Engineer: The surface this nanobody covers on its target, a bacterial ThiS family protein, is mostly helical, with an adjoining glycine-rich loop.

The target sequence is MSIRVYLHKTHRQYVDDLESVEVTGRTVGECLQNLVQRYPQMAPALFGGGEKLHRTVEVYLNMQSTYPEELAKPTKSGDVIHITLLLAGG

The starting binder, numbered sequentially rather than by an antibody scheme, is QVQLVESGGGLVQAGGSLRLSCAASGRTSLTEVMAWFRRAPGKEREFVAAISYDGGVTYYTDSVKGRFTISRDHAKNTVSLQMNSLRPEDTAVYYCAAFRYDMSRDTFSTSWGQGTRVTVSA

Structure prediction before any mutation:
Amino acid sequence: MSIRVYLHKTHRQYVDDLESVEVTGRTVGECLQNLVQRYPQMAPALFGGGEKLHRTVEVYLNMQSTYPEELAKPTKSGDVIHITLLLAGG
Amino acid sequence: QVQLVESGGGLVQAGGSLRLSCAASGRTSLTEVMAWFRRAPGKEREFVAAISYDGGVTYYTDSVKGRFTISRDHAKNTVSLQMNSLRPEDTAVYYCAAFRYDMSRDTFSTSWGQGTRVTVSA
Repeated sequence: MSIRVYLHKTHRQYVDDLESVEVTGRTVGECLQNLVQRYPQMAPALFGGGEKLHRTVEVYLNMQSTYPEELAKPTKSGDVIHITLLLAGG
Repeated sequence: QVQLVESGGGLVQAGGSLRLSCAASGRTSLTEVMAWFRRAPGKEREFVAAISYDGGVTYYTDSVKGRFTISRDHAKNTVSLQMNSLRPEDTAVYYCAAFRYDMSRDTFSTSWGQGTRVTVSA
């Protein structure tokens, strides 16, 4: 049923200051879409740069990098997604 | 491609009301979050309000809570911002934005309108 999404500290203000939120989805993209439907203010933070995730956003699935095909990576119940910001210079 | 056109801006006295509308063209079956942003003279664009695809979840920046209401009408493919108890600080160009996920391309897309001007006089 649920995938847990951990948010970068700069995004937590948009999700009631929670460190993580449970969502559903069959891919990372669906999980993030369901996240922004519950917290629509997250949409500009994650997707404000055109056809992709914002260039400063990184997504990990079960501690593994999903770059560059982040949104298409399949998910299953019990998976963990971490949304982080790219380090300076990156 | 989705094009967004805002309307409803104008000049109003403090304490007054305006209703902004955003019409989307280029009909799509994709789900999207709709939002309003504003840009005051000499400042960067700032978030005002957002609404989920089904309209069941809304979010407002603190300075407009209790005064502004975002709503959407899927039949007309429009989103609206009802602005009550307007203050001079609400003076800005207001922009509509759409944030959509395209599952077939594994992409998000962002569309912006050209803006509608709201001036609130003291």

Analyst: Every structure and binding effect here is computed, not measured. The binder's CDR1 and CDR2 meet the target between Q33 and A43, while CDR3 also reaches target F47, E51, L71 and A72.

Engineer: In CDR2, Y53 hydrogen-bonds through its backbone to target Q37. Does Y53W make a weaker binder?

Analyst: No, predicted binding is essentially unchanged. Tryptophan keeps that bond, presumably because it needs no side-chain atom. Only improvements carry forward, so the start remains the baseline.

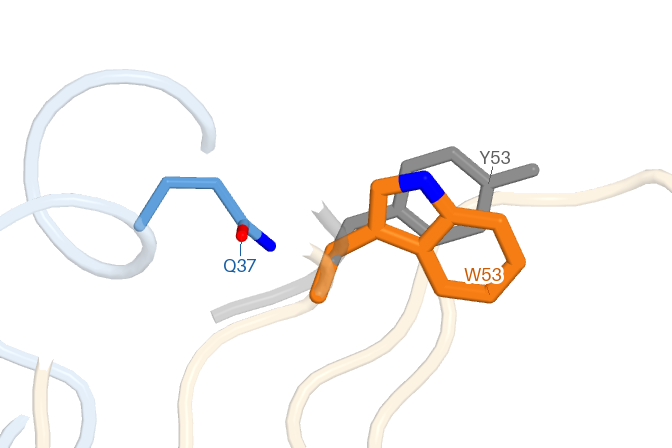
Y53W beside target Q37, with the old side chain gray, the new one orange and target residues blue. Here and below, any dashes link polar atoms that lie close in one sampled model; the text follows the consensus of the predictions, so the two can differ.

Engineer: In CDR3, Y101 touches target G29, Q33 and L71, and D106 touches target L71 and A72. Would Y101L with D106I strengthen, weaken or preserve binding?

Analyst: Preserve it, by this estimate. Leucine keeps only target Q33, while isoleucine keeps both partners. Added contacts from binder F99, F108 and T110 may compensate.

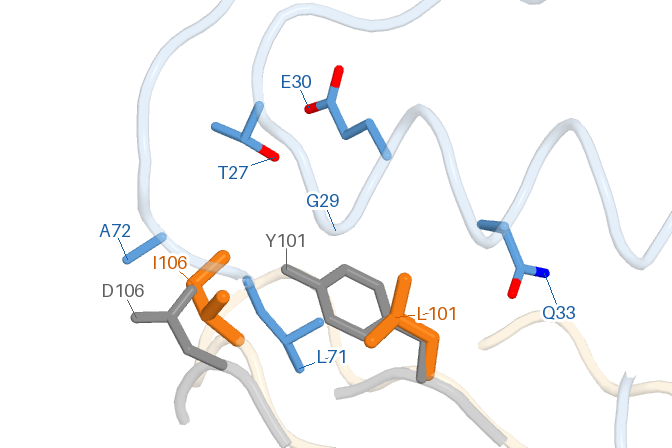
Y101L and D106I near target G29, Q33, L71 and A72.

Engineer: V57 in CDR2 rests on target P40. Does V57N disrupt association?

Analyst: No, predicted association is promoted. Asparagine keeps target P40, adds R38 and hydrogen-bonds to the Q37 backbone. Its amide likely satisfies a polar group that valine cannot. This mutant becomes the baseline.

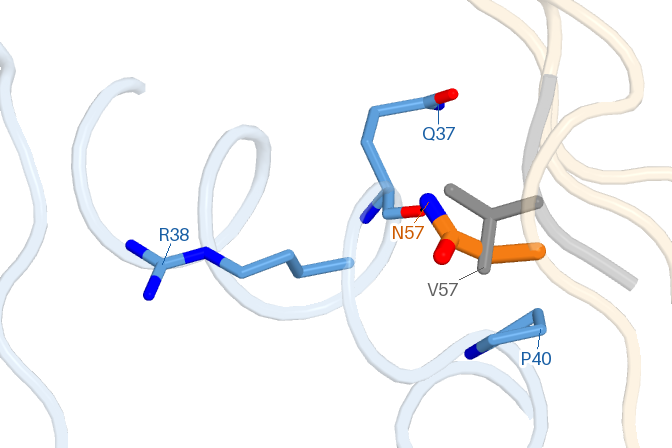
V57N beside target Q37, R38 and P40.

Engineer: T31 in CDR1 now hydrogen-bonds to target Q33 and Q37. Does T31K impair binding?

Analyst: No, modelled binding is left intact. Lysine retains only a backbone bond to target Q33, suggesting that threonine's hydroxyl is dispensable.

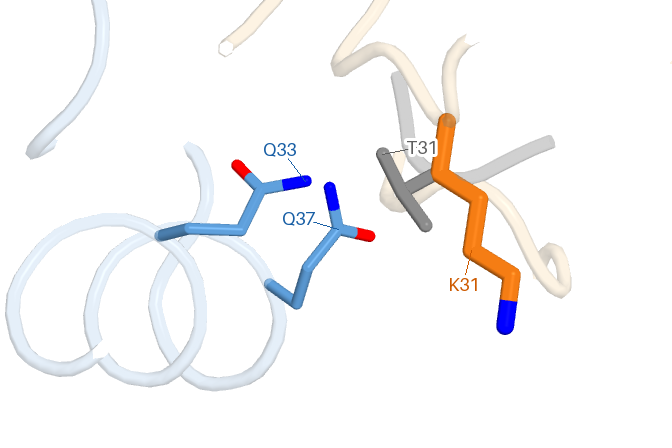
T31K beside target Q33 and Q37.

Engineer: Binder D106 now hydrogen-bonds to target T27 and touches A72, while its neighbor T107 grazes target E51 and L71. Does D106N with T107K weaken the binder?

Analyst: No, predicted binding is about the same. Asparagine lies against target L71 and A72, and lysine forms a salt bridge with target E51. The cost of shedding water may cancel that attraction.

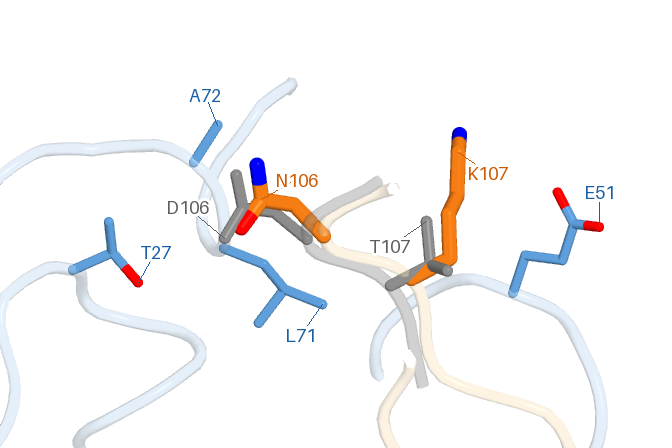
D106N and T107K near target T27, E51, L71 and A72.

Engineer: In CDR2, D54 skims target Q37, and Y59 contacts target Y14 and Q41. What is your estimate for D54N with Y59N?

Analyst: Binding is preserved, by this estimate. Binder N54 stays peripheral. N59 meets target P40 and Q41 and hydrogen-bonds to the latter's backbone, perhaps offsetting the lost ring.

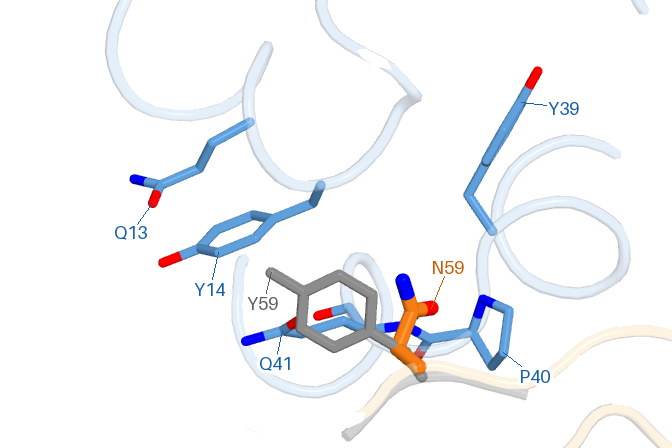
Y59N near target Y14, P40 and Q41.

Engineer: S52 in CDR2 sits against target Q37, and S109 in CDR3 hardly reaches target G50 and E51. Does S52Y with S109N disrupt association?

Analyst: Yes, predicted association is severely disrupted. The binder cannot be placed reliably, so its contacts are unknown. Tyrosine may be too bulky beside the helix, but neither swap is tested alone.

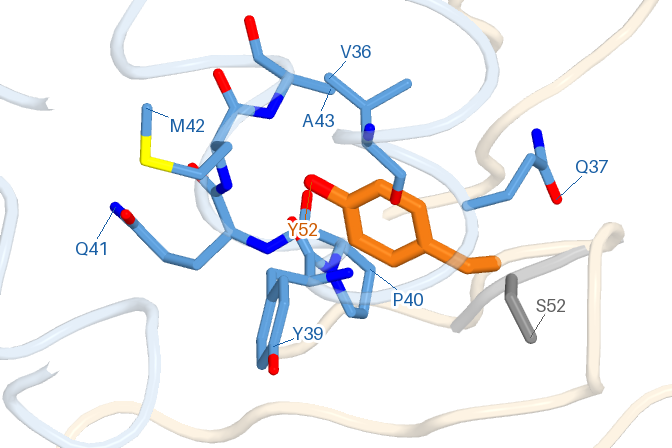
S52Y overlaid on the baseline pose, near target V36, Q37 and P40.

Engineer: I51 in CDR2 grazes target P40. Binder Y101 covers target G29, E30 and Q33, hydrogen-bonding to the E30 backbone. Does I51L with Y101A impair binding?

Analyst: Yes, computed binding is greatly impaired. Leucine stays marginal, alanine only brushes target Q33, and binder T31 loses a bond to that residue. Losing the ring likely outweighs contacts gained elsewhere, though I51L may contribute.

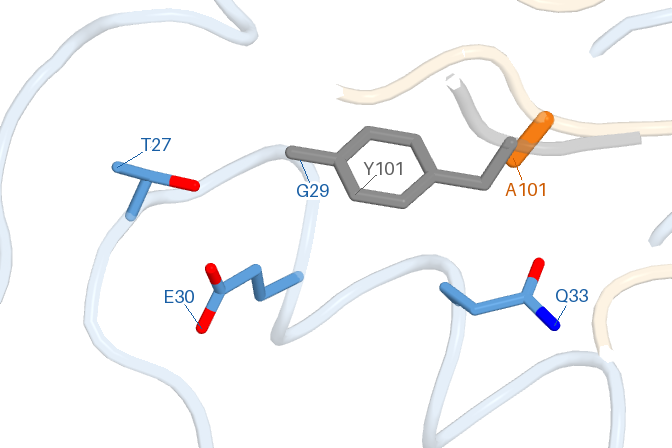
Y101A near target G29, E30 and Q33.

Engineer: Does I51M alone, at that same glancing contact with target P40, make a weaker binder?

Analyst: No, predicted binding holds steady. Methionine scarcely reaches the proline either. That tolerance points toward Y101A in the previous mutant, without proving it responsible.

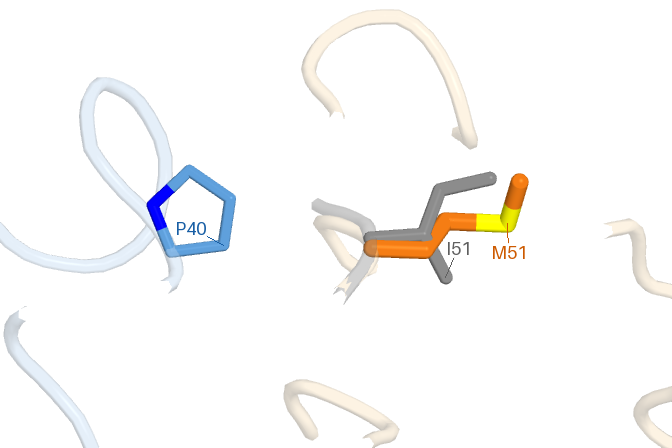
I51M beside target P40.

Engineer: E32 in CDR1 skims target Q37, where binder Y53 makes its backbone bond. Would E32N with Y53L strengthen, weaken or preserve binding?

Analyst: Weaken it, by this estimate. Asparagine hydrogen-bonds to target Q33 and Q37, but leucine loses the backbone bond, and binder T31 loses a bond to target Q33. The loops may settle less favorably, through either swap or both.

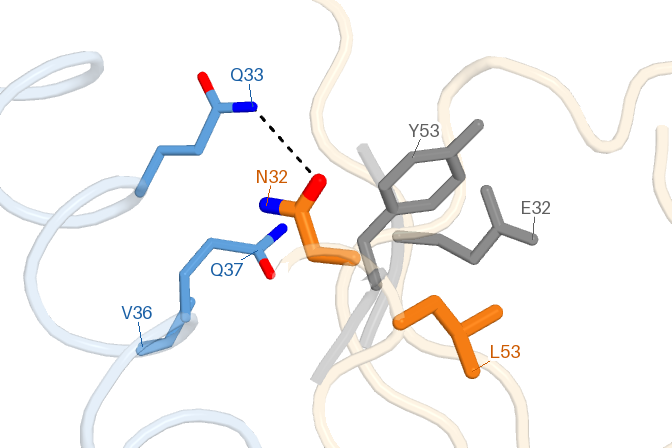
E32N and Y53L near target Q33, V36 and Q37.

Engineer: In CDR3, F99 lies on target A43 and P44, and F108 on target L32, Q33, V36 and F47. Does F99I with F108H disrupt association?

Analyst: Yes, heavily in the prediction, and no trustworthy arrangement emerges. This largely nonpolar patch probably suits two phenyl rings better than a branched chain and a polar histidine, though the effects cannot be separated.

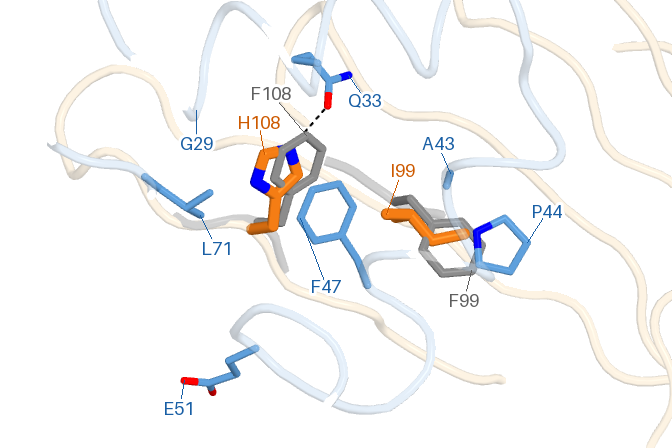
F99I and F108H near target Q33, A43, P44 and F47.

Engineer: Binder E32 grazes target Q37, and binder D106 meets target T27 and A72. Does E32Y with D106V impair binding?

Analyst: No, binding is expected to stay intact. Tyrosine remains peripheral. Valine gives up the hydrogen bond to target T27 and rests on L71 and A72, apparently an even trade.

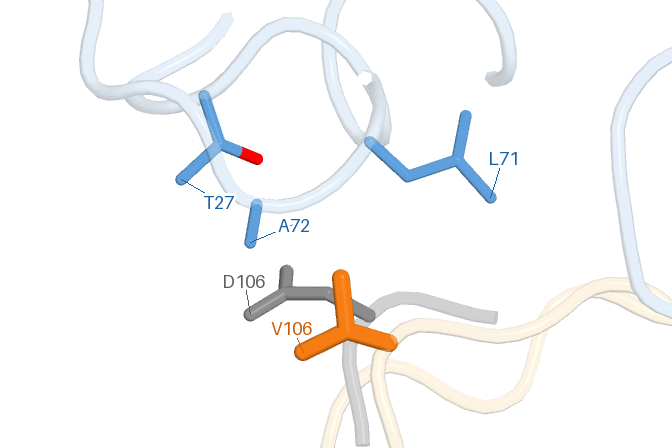
D106V near target T27, L71 and A72.

Engineer: In CDR3, T107 only brushes target E51 and L71, and T110 skims target G49 and G50. Does T107I with T110Q weaken the binder?

Analyst: No, computed binding is much the same. Isoleucine stays marginal, while glutamine hydrogen-bonds to the target G48 backbone. A bond to a potentially flexible loop may be worth little.

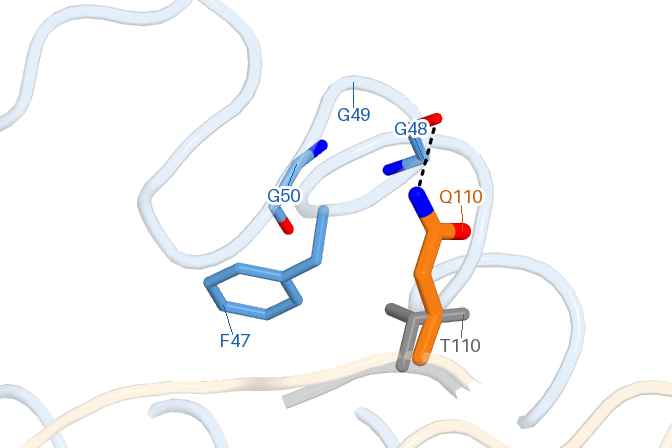
T110Q beside target F47, G48, G49 and G50.

Engineer: In CDR2, A50 touches target P40, while N57 bonds to the target Q37 backbone and contacts R38 and P40. What do you estimate for A50T with N57D?

Analyst: Much weaker predicted binding, with no dependable placement. Threonine may crowd the proline, and aspartate cannot donate a hydrogen bond as asparagine does. Either could be responsible.

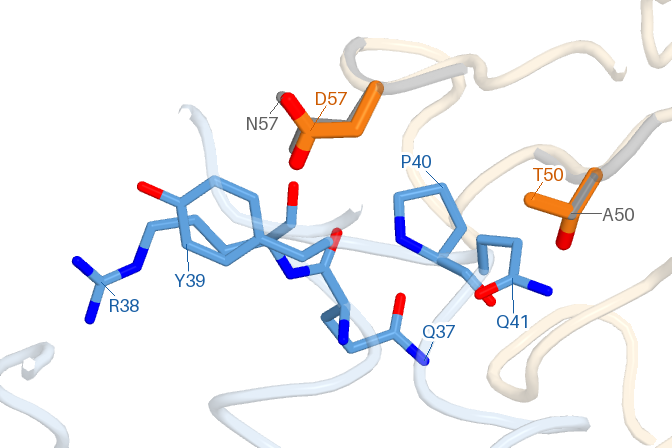
A50T and N57D overlaid on the baseline pose, near target Q37, R38 and P40.

Engineer: Binder T31 bonds to target Q33 and Q37, and binder D106 to target T27. Does T31I with D106H disrupt association?

Analyst: No, modelled association is unaffected. Isoleucine merely grazes target Q37, and histidine rests on target L71 and A72. Binder Y53 loses its backbone bond, but binder E32 gains bonds to target Q33 and Q37, possibly compensating.

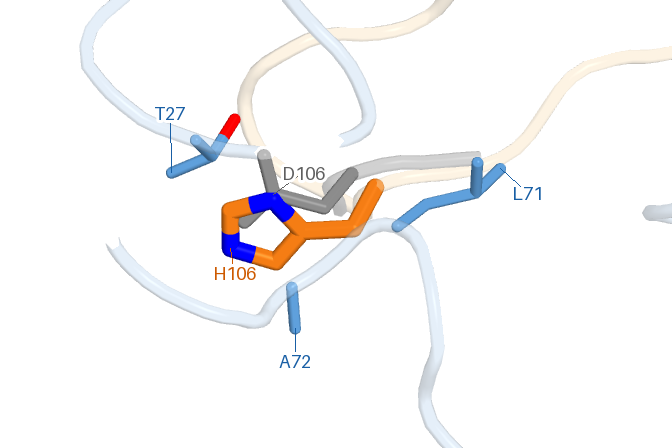
D106H near target T27, L71 and A72.

Engineer: With binder T31 bonded to those same glutamines and binder F99 on target A43 and P44, does T31K with F99Y impair binding?

Analyst: No, it improves predicted binding. Lysine keeps the backbone bond to target Q33, while tyrosine holds target A43 and P44 and adds F47. T31K alone is neutral, so tyrosine's longer reach likely supplies the gain. Both swaps join the baseline.

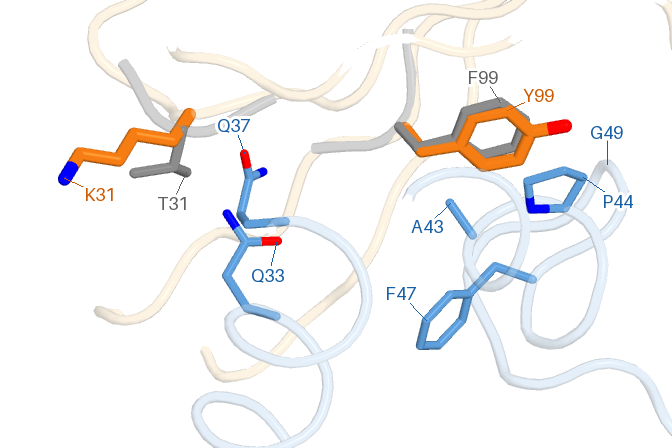
T31K and F99Y near target Q33, Q37, A43, P44 and F47.

Engineer: In this baseline's CDR3, M103 touches target E30, and D106 touches target L71 and A72. Does M103P with D106H make a weaker binder?

Analyst: No, a stronger one is predicted, and both swaps are kept. Histidine retains both partners, proline makes no lasting target contact, and binder T110 loses its hold on target G49 and G50. These contacts don't explain the gain. Proline might stiffen the loop, but neither swap is isolated.

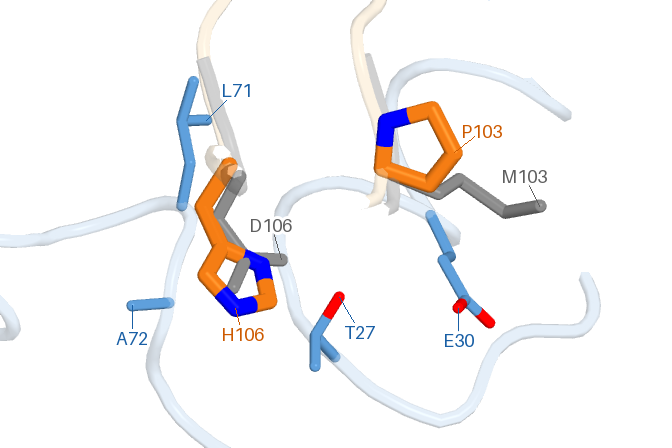
M103P and D106H near target T27, E30, L71 and A72.

Engineer: Which design ranks highest overall?

Analyst: The one carrying T31K, V57N, F99Y, M103P and D106H. It is predicted to bind far better than the start, with a confidently modelled interface.

Its sequence is QVQLVESGGGLVQAGGSLRLSCAASGRTSLKEVMAWFRRAPGKEREFVAAISYDGGNTYYTDSVKGRFTISRDHAKNTVSLQMNSLRPEDTAVYYCAAYRYDPSRHTFSTSWGQGTRVTVSA

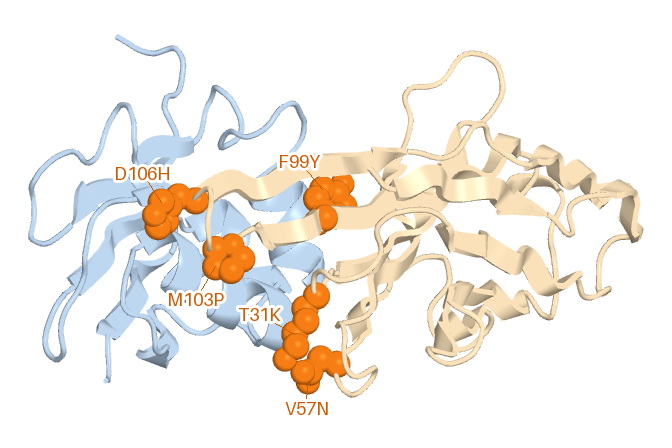
The final complex, with the target pale blue, the binder pale orange and side chains that differ from the start as orange spheres.

Engineer: What does this target want from a binder?

Analyst: The predictions favor an aromatic CDR3: tyrosine at 99 over target A43, P44 and F47, phenylalanine at 108 against target L32, V36 and F47, and a large side chain at 101 beside target Q33. In CDR2, they favor asparagine at 57 for the target Q37 backbone, an aromatic residue at 53, and probably small residues at 50 and 52. Binder V33, F37 and F47 cover the nonpolar patch around target P40 and P44. Proline at 103 and histidine at 106 are favored as a pair.

Binder positions 31, 106 and 107 tolerate varied chemistry, and extra polar contacts to the glycine-rich loop bring no evident predicted gain. The changes to avoid, all inferred from paired swaps, are added bulk at 50 or 52, negative charge at 57, alanine at 101, and losing the phenyl rings at 99 and 108 together.